User: The target is a DUF721 domain-containing protein from Candidatus Curtissbacteria: MFTRIGSILKTTPGGRRNSGSFLALQVRQAAKGILDKILNDYPEDFAKKVKVKTFKGGVLTVVAPQLMSAELHMRSSGLKKDINKVLGNKLVNGIRFKSS

The starting binder is an antibody Fv: VH: EVQLVQSGAELKKPGESLKISCKASGYNFTDYVMVWVRQMPGEGLEWMGSIFPGESIKRYSLSFEGRVTFSVDKSTTTAYLQWSSLKVSDSAIYYCARGENPYSDSPENHPWGQGTLVTVSS VL: DIVMTQSPSSLSASVGDRVTITCRASQSVGSSLNWYQQKPGKAPKVLIYAADDLASGIPSRFSGSGSGSHFTLTISSLQPEDFATYYCQELGSGSAYTFGQGTKVEIK

Co-folded model of the target and the binder:
Amino acid sequence: MFTRIGSILKTTPGGRRNSGSFLALQVRQAAKGILDKILNDYPEDFAKKVKVKTFKGGVLTVVAPQLMSAELHMRSSGLKKDINKVLGNKLVNGIRFKSS
Amino acid sequence: EVQLVQSGAELKKPGESLKISCKASGYNFTDYVMVWVRQMPGEGLEWMGSIFPGESIKRYSLSFEGRVTFSVDKSTTTAYLQWSSLKVSDSAIYYCARGENPYSDSPENHPWGQGTLVTVSS
Amino acid sequence: DIVMTQSPSSLSASVGDRVTITCRASQSVGSSLNWYQQKPGKAPKVLIYAADDLASGIPSRFSGSGSGSHFTLTISSLQPEDFATYYCQELGSGSAYTFGQGTKVEIK
């Protein structure tokens, strides 16, 4: 069974495998995985404009076209929950949507 | 304090046009998506689509694309649902509702309007 | 499109009973599922968002559970004011935000 990233992060925050840059990368990758499932129902040209940009201070920043940002707003609570489930810990406290 | 107040009941004939309204108050109108939902008599709820008032950007469900038009007036914080040619099958209650706040990790209410009954009969 | 199937379509129960309503999605919607209550002649009211988060002002006897494709709304002790129709809605796809067919709860 593959160990959830959240379990790893609990043991050594800021360690070699648990450094801040490693944490941000793992959170962004989990977020991308969740978003890709939603984006699968959109035309590819539209979907490829969605970017997971940063994770800082518990806040994930996502850039998307305005309508998509507004619609992702509609499900932001579910998105946070799904991302944190993949991570195995409540690491994402907010999602900021910005228009591209 | 957040309120969505919809226009009154309509009695129309097939082929007529119609525009119904949803007046929003108590929040920043351009920050939230507005959703339209249909409820046919004696039936469940059906998502029609959404509009983002900030840029008047809209998305329709497949069932409603080409059949209705969403619009907004930012100066009056009012959303509109419009038909160019009504059918008897458009007889239903139509609701507007406000979407989620993406920056909140706390519980939210998703306010709904009181509904507008549209009756189309010859 | 995602098909949302609620069960049962109706039920009768006594005040104080535990009531369970299920919602099944034809494909995964993650945690992006809401539950609504609608009383006759009234607009729907959100009870639960994100599968298991209680909406503001909703009594704690309401709870949600599940993720993916199987979800449950539970009323731990049915009250007379809980007579209503209940709907689930998926917000997990990039498509139609489909509602379930509804479950009518009647007090015996």

Where do they meet?

Model: Mainly along a helical stretch of the target, from Gln66 to Lys85. The heavy chain (HC) covers target Ala70 and Met74 and reaches the strand at Ile95 to Phe97, while the light chain (LC) faces target Arg75, Lys81 and Asp82. Numbering runs sequentially along each chain, and binder residues carry an HC or LC label. All structures and outcomes here are computational estimates, and none has been measured.

User: What about phenylalanine in place of HC Tyr103, arginine in place of LC Ser31 and methionine in place of LC Ser93?

Model: HC Tyr103 lies against target Ile95 and Arg96 and hydrogen-bonds to the Phe97 backbone. LC Ser31 hydrogen-bonds to target Asp82 and Lys85, and the LC Ser93 backbone to Arg75. Computed binding goes down sharply. No reliable complex emerges, and the blame cannot be divided among the edits.

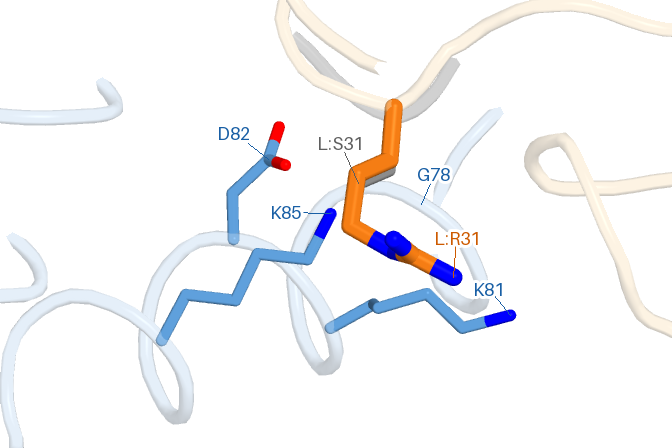
Arginine in place of LC Ser31 is overlaid on the earlier pose, with the old side chain gray, the new one orange and target Lys81, Asp82 and Lys85 blue. Throughout, dashed lines are the polar contacts of just the one model drawn; the description keeps to bonds found in a majority of the models.

User: And leucine in place of LC Ser31, alone?

Model: Besides its hydrogen bonds, this CDR-L1 serine rests against target Lys81. The variant underperforms badly in silico, with no dependable placement. Leucine lacks the hydroxyl and is probably too bulky for this polar spot.

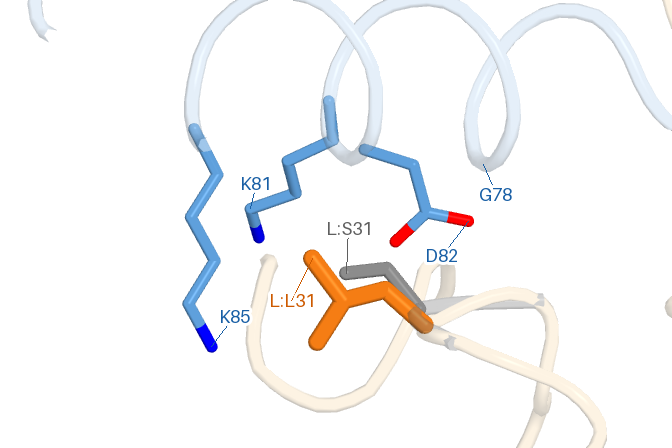
Leucine in place of LC Ser31 appears with target Lys81, Asp82 and Lys85.

User: What does threonine in place of HC Asn101 do?

Model: This CDR-H3 asparagine only grazes target Ser76. The edit is predicted to destabilize the complex, leaving its arrangement uncertain. So faint a contact does not explain the loss.

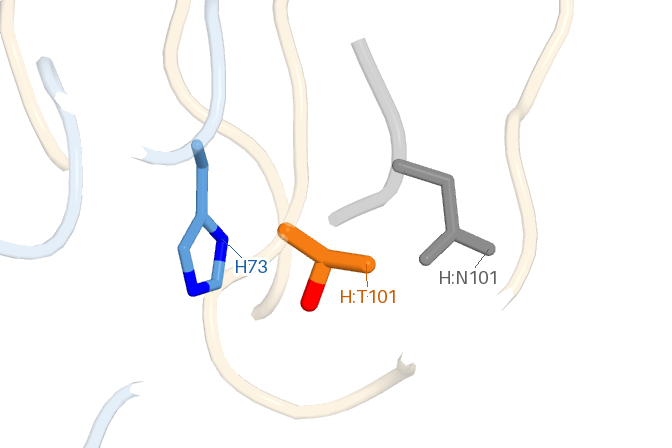
Threonine in place of HC Asn101 is overlaid on the earlier pose near target His73.

User: How about glycine in place of LC Ser31?

Model: The serine's hydroxyl bonds to target Asp82 and Lys85. Computed binding falls steeply, and the pose becomes unreliable. Glycine adds no bulk, which suggests that the hydroxyl itself matters.

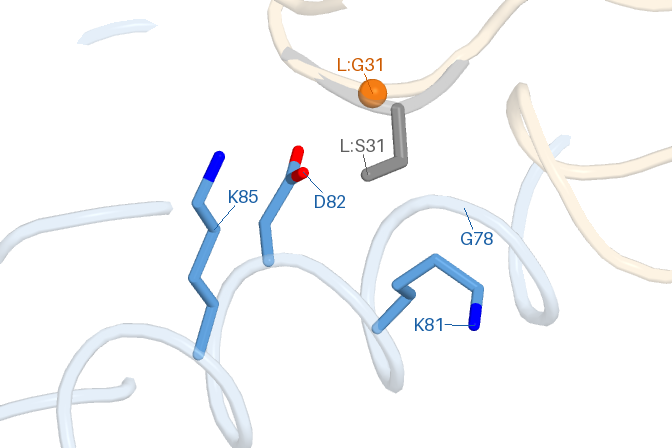
Glycine in place of LC Ser31 is shown with target Lys81, Asp82 and Lys85.

User: And proline in place of LC Gly92?

Model: This CDR-L3 glycine brushes target Ile38 and Arg75. The variant underperforms in silico. Proline still skims Arg75, but HC Ser50 loses its hydrogen bond to target Glu71, and HC Asp105 its salt bridge to Lys80. The rigid ring may shift how the antibody sits.

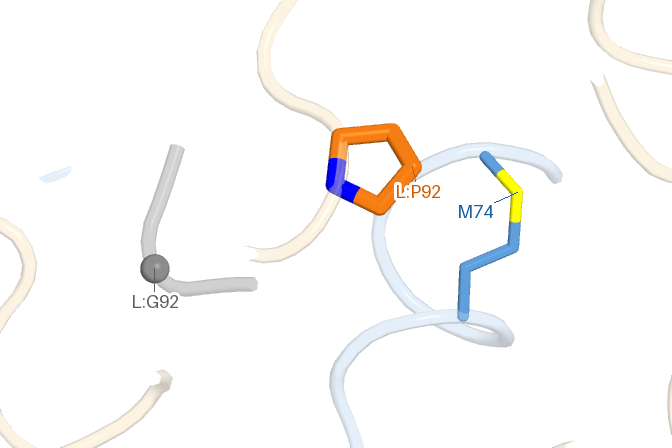
Proline in place of LC Gly92 appears near target Met74, with the old binder overlaid on the new pose.

User: What happens with tyrosine in place of LC Asp52?

Model: This CDR-L2 aspartate forms a salt bridge with target Lys81. The edit is predicted to destabilize the complex severely, and no trustworthy structure results. A large neutral ring probably cannot replace the charge pairing.

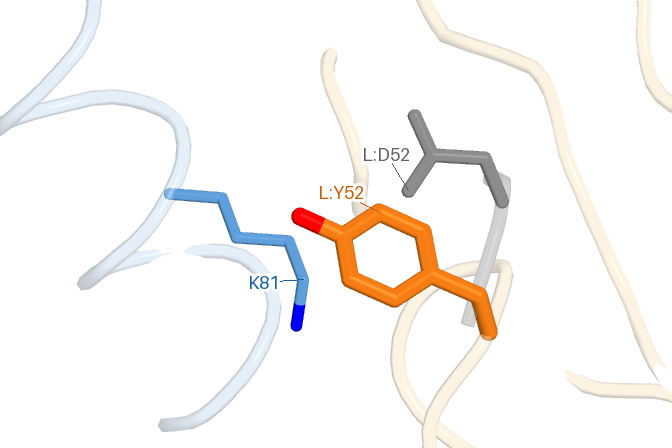
Tyrosine in place of LC Asp52 is shown with target Lys81.

User: What about serine in place of HC Tyr103, isoleucine in place of LC Ser31 and glycine in place of LC Ala50?

Model: HC Tyr103 covers the target strand, LC Ser31 bonds to Asp82 and Lys85, and LC Ala50 touches Ser77 while its backbone bonds to Lys81. Computed binding drops far, with no credible pose. Losing LC Ser31 could be enough, though the other edits may contribute.

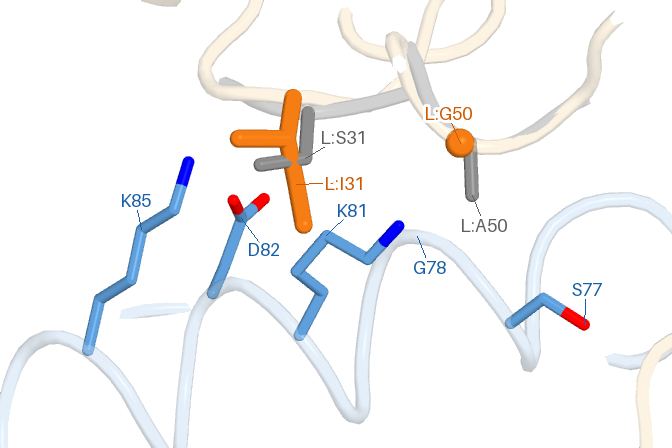
Isoleucine in place of LC Ser31 and glycine in place of LC Ala50 are overlaid on the earlier pose by target Ser77, Lys81 and Asp82.

User: And serine in place of HC Glu55, phenylalanine in place of HC Asp105 and aspartate in place of LC Ser95?

Model: HC Glu55 leans on target Gln66, HC Asp105 pairs with Lys80, and LC Ser95 grazes Asp41. This variant underperforms in silico. HC Phe105 meets target Asn93, HC Ser55 hardly reaches Gln66, and LC Asp95 has no steady partner. The lost salt bridge may contribute, but no edit is isolated.

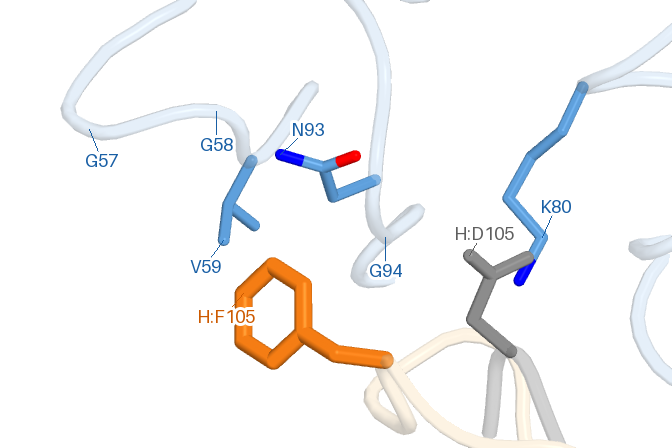
Phenylalanine in place of HC Asp105 appears with target Val59, Lys80 and Asn93.

User: How does threonine in place of HC Ile57 fare?

Model: This CDR-H2 isoleucine sits against target Leu67. Computed binding is essentially unchanged, and the edit is not kept. Threonine only brushes Leu67, and the HC Asp105 salt bridge to Lys80 disappears, so neither contact seems decisive.

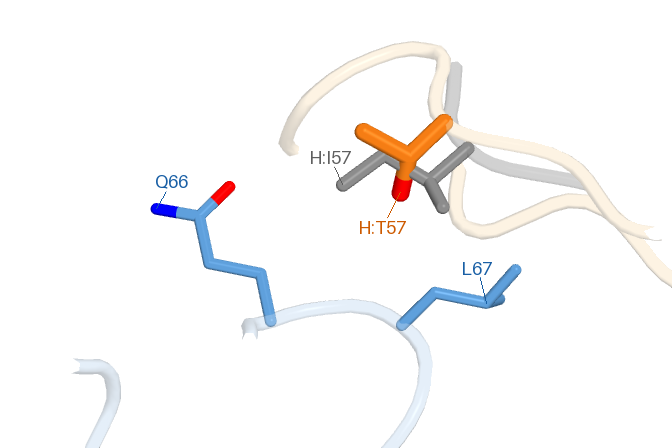
Threonine in place of HC Ile57 is shown with target Gln66 and Leu67.

User: What about glycine in place of LC Ser32?

Model: The serine lightly touches target Arg75, Gly78, Leu79 and Asp82. The variant underperforms by a wide margin in silico and cannot be placed reliably. Those faint contacts explain little, but glycine may loosen the loop carrying LC Ser31.

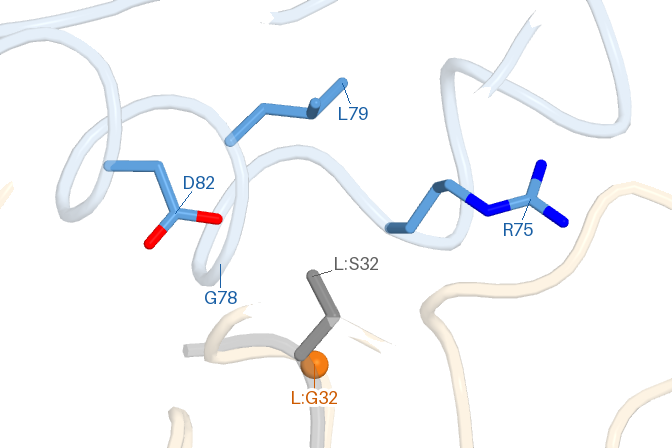
Glycine in place of LC Ser32 appears with target Arg75, Gly78, Leu79 and Asp82.

User: And phenylalanine in place of HC Tyr103, by itself?

Model: The tyrosine contacts target Ile95 and Arg96 and bonds to the Phe97 backbone. Computed binding holds about level, so the start remains the best design so far. Phenylalanine keeps the packing without that bond, suggesting the hydroxyl is dispensable.

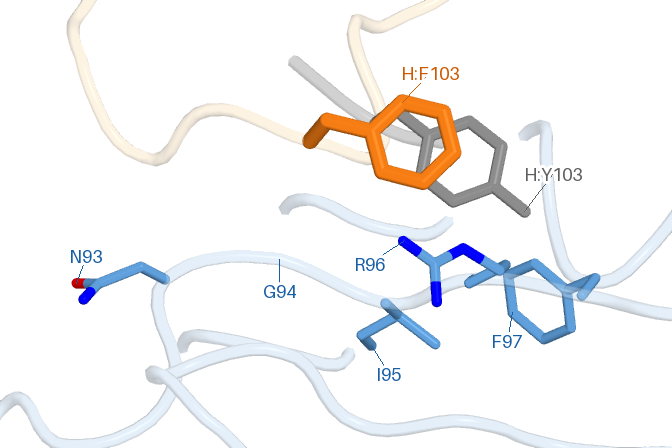
Phenylalanine in place of HC Tyr103 is shown with target Ile95, Arg96 and Phe97.

User: What does proline in place of LC Gly30 do?

Model: The glycine just reaches target Asp82. The edit is predicted to destabilize the complex greatly, leaving no dependable pose. Proline restricts the backbone and may pull neighboring LC Ser31 out of position.

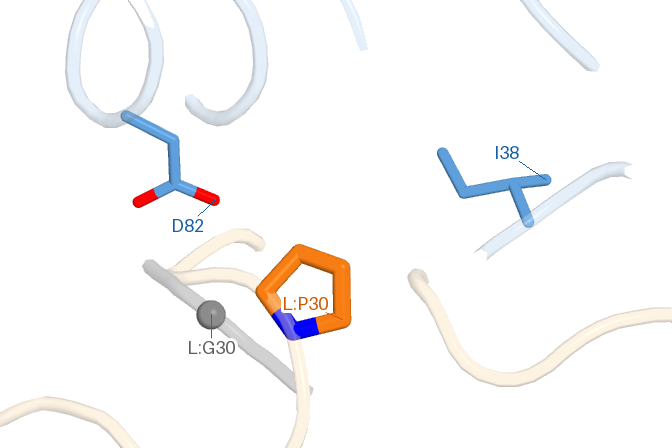
Proline in place of LC Gly30 appears with target Ile38 and Asp82.

User: How about aspartate in place of HC Lys58, asparagine in place of LC Ser31 and threonine in place of LC Ser93?

Model: HC Lys58 skims target Leu67, LC Ser31 bonds to Asp82 and Lys85, and the LC Ser93 backbone bonds to Arg75. Computed binding goes down heavily, and the geometry is unresolved. Even polar asparagine may fit poorly, though the accompanying edits prevent a firm conclusion.

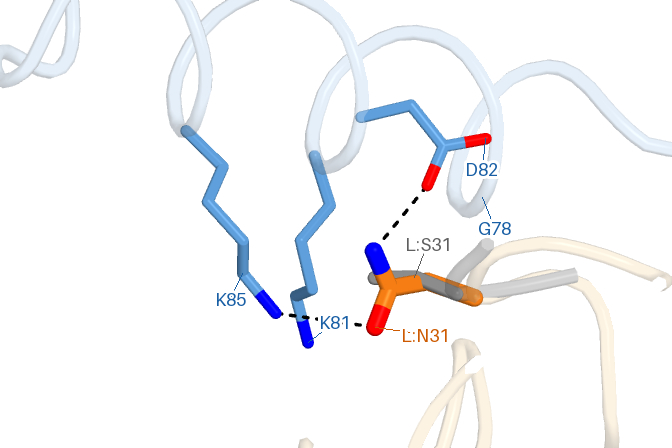
Asparagine in place of LC Ser31 is shown with target Lys81, Asp82 and Lys85.

User: And tyrosine in place of HC Glu55, serine in place of HC Glu100 and alanine in place of LC Gly92?

Model: HC Glu55 rests on target Gln66. HC Glu100 grazes His73, Met74, Ser76 and Ser77, and LC Gly92 brushes Ile38 and Arg75. The variant outperforms the start in silico and becomes the best design so far. HC Ser100 hydrogen-bonds to target Ser76, HC Tyr55 skims Phe97, and LC Ala92 takes over a backbone bond to Arg75 from LC Leu91. HC Phe52 also gains contact with target His73. The fit may be closer, but no single edit can take the credit.

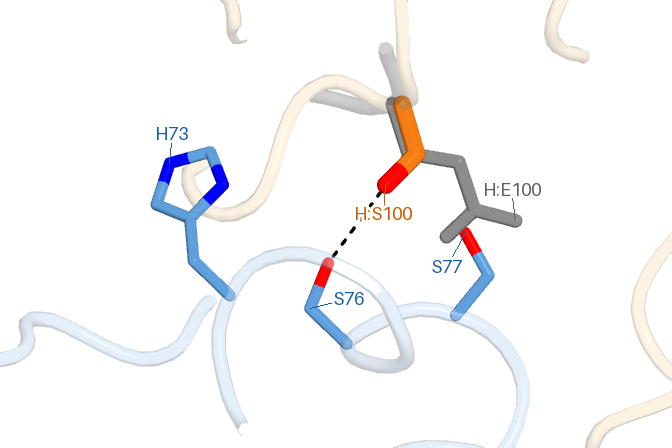
Serine in place of HC Glu100 appears with target His73, Ser76 and Ser77, with the old binder overlaid on the new pose.

User: On that design, what about glutamate in place of HC Ser100?

Model: The serine bonds to target Ser76. Restoring glutamate is predicted to stabilize the complex, making this the best design so far. Glutamate now bonds to both Ser76 and Ser77, including the Ser77 backbone, probably helped by its reach and its carboxylate. The gain over the start therefore rests on HC Tyr55, LC Ala92 or both, and both carry forward.

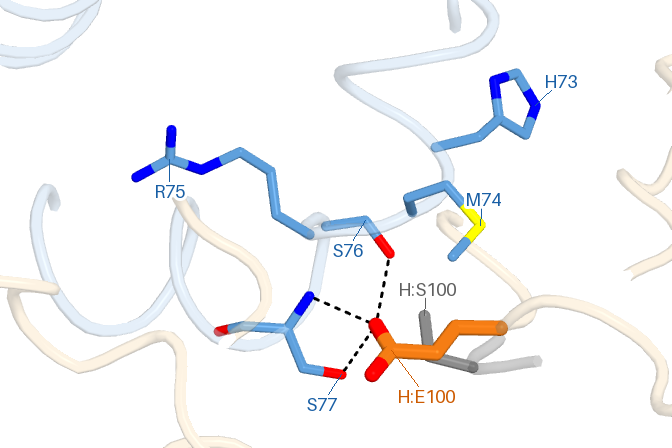
Glutamate in place of HC Ser100 is shown with target His73, Ser76 and Ser77.

User: What happens with aspartate in place of LC Ser31?

Model: The serine still touches target Lys81 and bonds to Asp82 and Lys85. Computed binding falls far below that of the best design so far. Aspartate forms a salt bridge with Lys85 but puts its negative charge beside Asp82, and repulsion probably outweighs the gain.

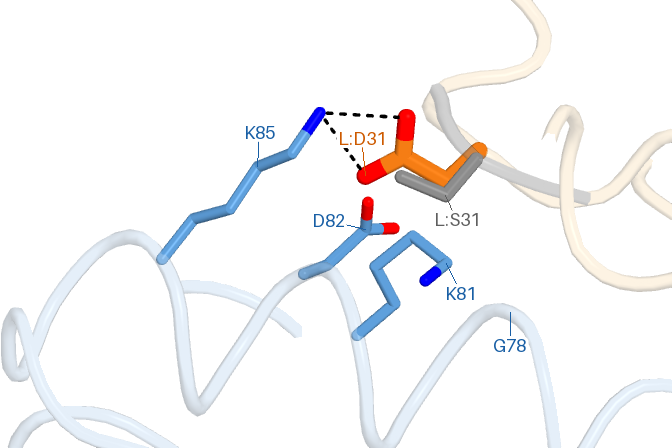
Aspartate in place of LC Ser31 appears with target Lys81, Asp82 and Lys85.

User: And leucine in place of HC Tyr103?

Model: In the best design so far, the tyrosine lies against target Val59 and Arg96 and hydrogen-bonds to Arg96. Computed binding goes up sharply, and the edit is kept. Leucine nestles against Ile95 and Arg96, while HC Tyr55 gains contact with target Ser69. Since phenylalanine changed little earlier, the smaller, branched shape may matter more than losing the hydroxyl.

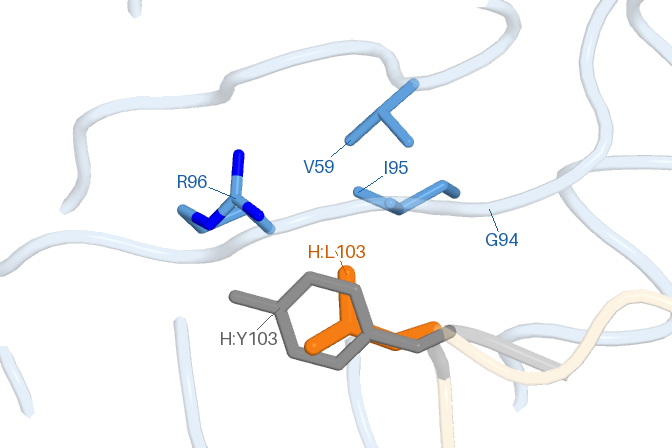
Leucine in place of HC Tyr103 is shown with target Val59, Ile95 and Arg96.

User: Which design is best overall?

Model: The one with tyrosine in place of HC Glu55, leucine in place of HC Tyr103 and alanine in place of LC Gly92. It far outperforms the start in silico, with a confidently predicted interface: VH: EVQLVQSGAELKKPGESLKISCKASGYNFTDYVMVWVRQMPGEGLEWMGSIFPGYSIKRYSLSFEGRVTFSVDKSTTTAYLQWSSLKVSDSAIYYCARGENPLSDSPENHPWGQGTLVTVSS VL: DIVMTQSPSSLSASVGDRVTITCRASQSVGSSLNWYQQKPGKAPKVLIYAADDLASGIPSRFSGSGSGSHFTLTISSLQPEDFATYYCQELASGSAYTFGQGTKVEIK

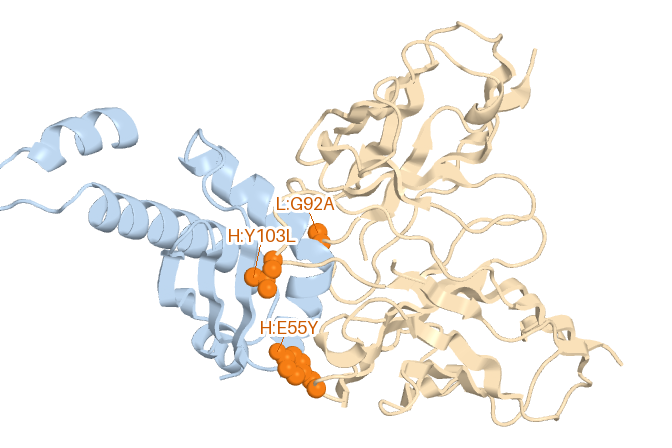
The final complex shows the target in pale blue and the binder in pale orange, with side chains that differ from the start as orange spheres.

User: What does this target want from a binder?

Model: The predictions favor a nonpolar center, with HC Val33, HC Val35 and LC Tyr97 around target Met74, and HC Phe52 against Ala70 and His73. At the target strand they favor compact hydrophobic side chains, HC Pro102 and HC Leu103. HC Tyr55 and LC Ala92 are supported as a pair.

Around that center they favor matched polar groups: HC Glu100 at target Ser76 and Ser77, HC Arg59 at Glu71, and LC Asp52 and LC Asp53 at Lys81. The clearest preference is for the small, neutral hydroxyl of LC Ser31 beside target Asp82 and Lys85.

They disfavor bulk, negative charge or glycine at LC Ser31, and trading the charge of LC Asp52 for a ring. They also disfavor proline at LC positions 30 and 92, glycine at LC Ser32 and threonine at HC Asn101, even though the original residues there hardly contact the target.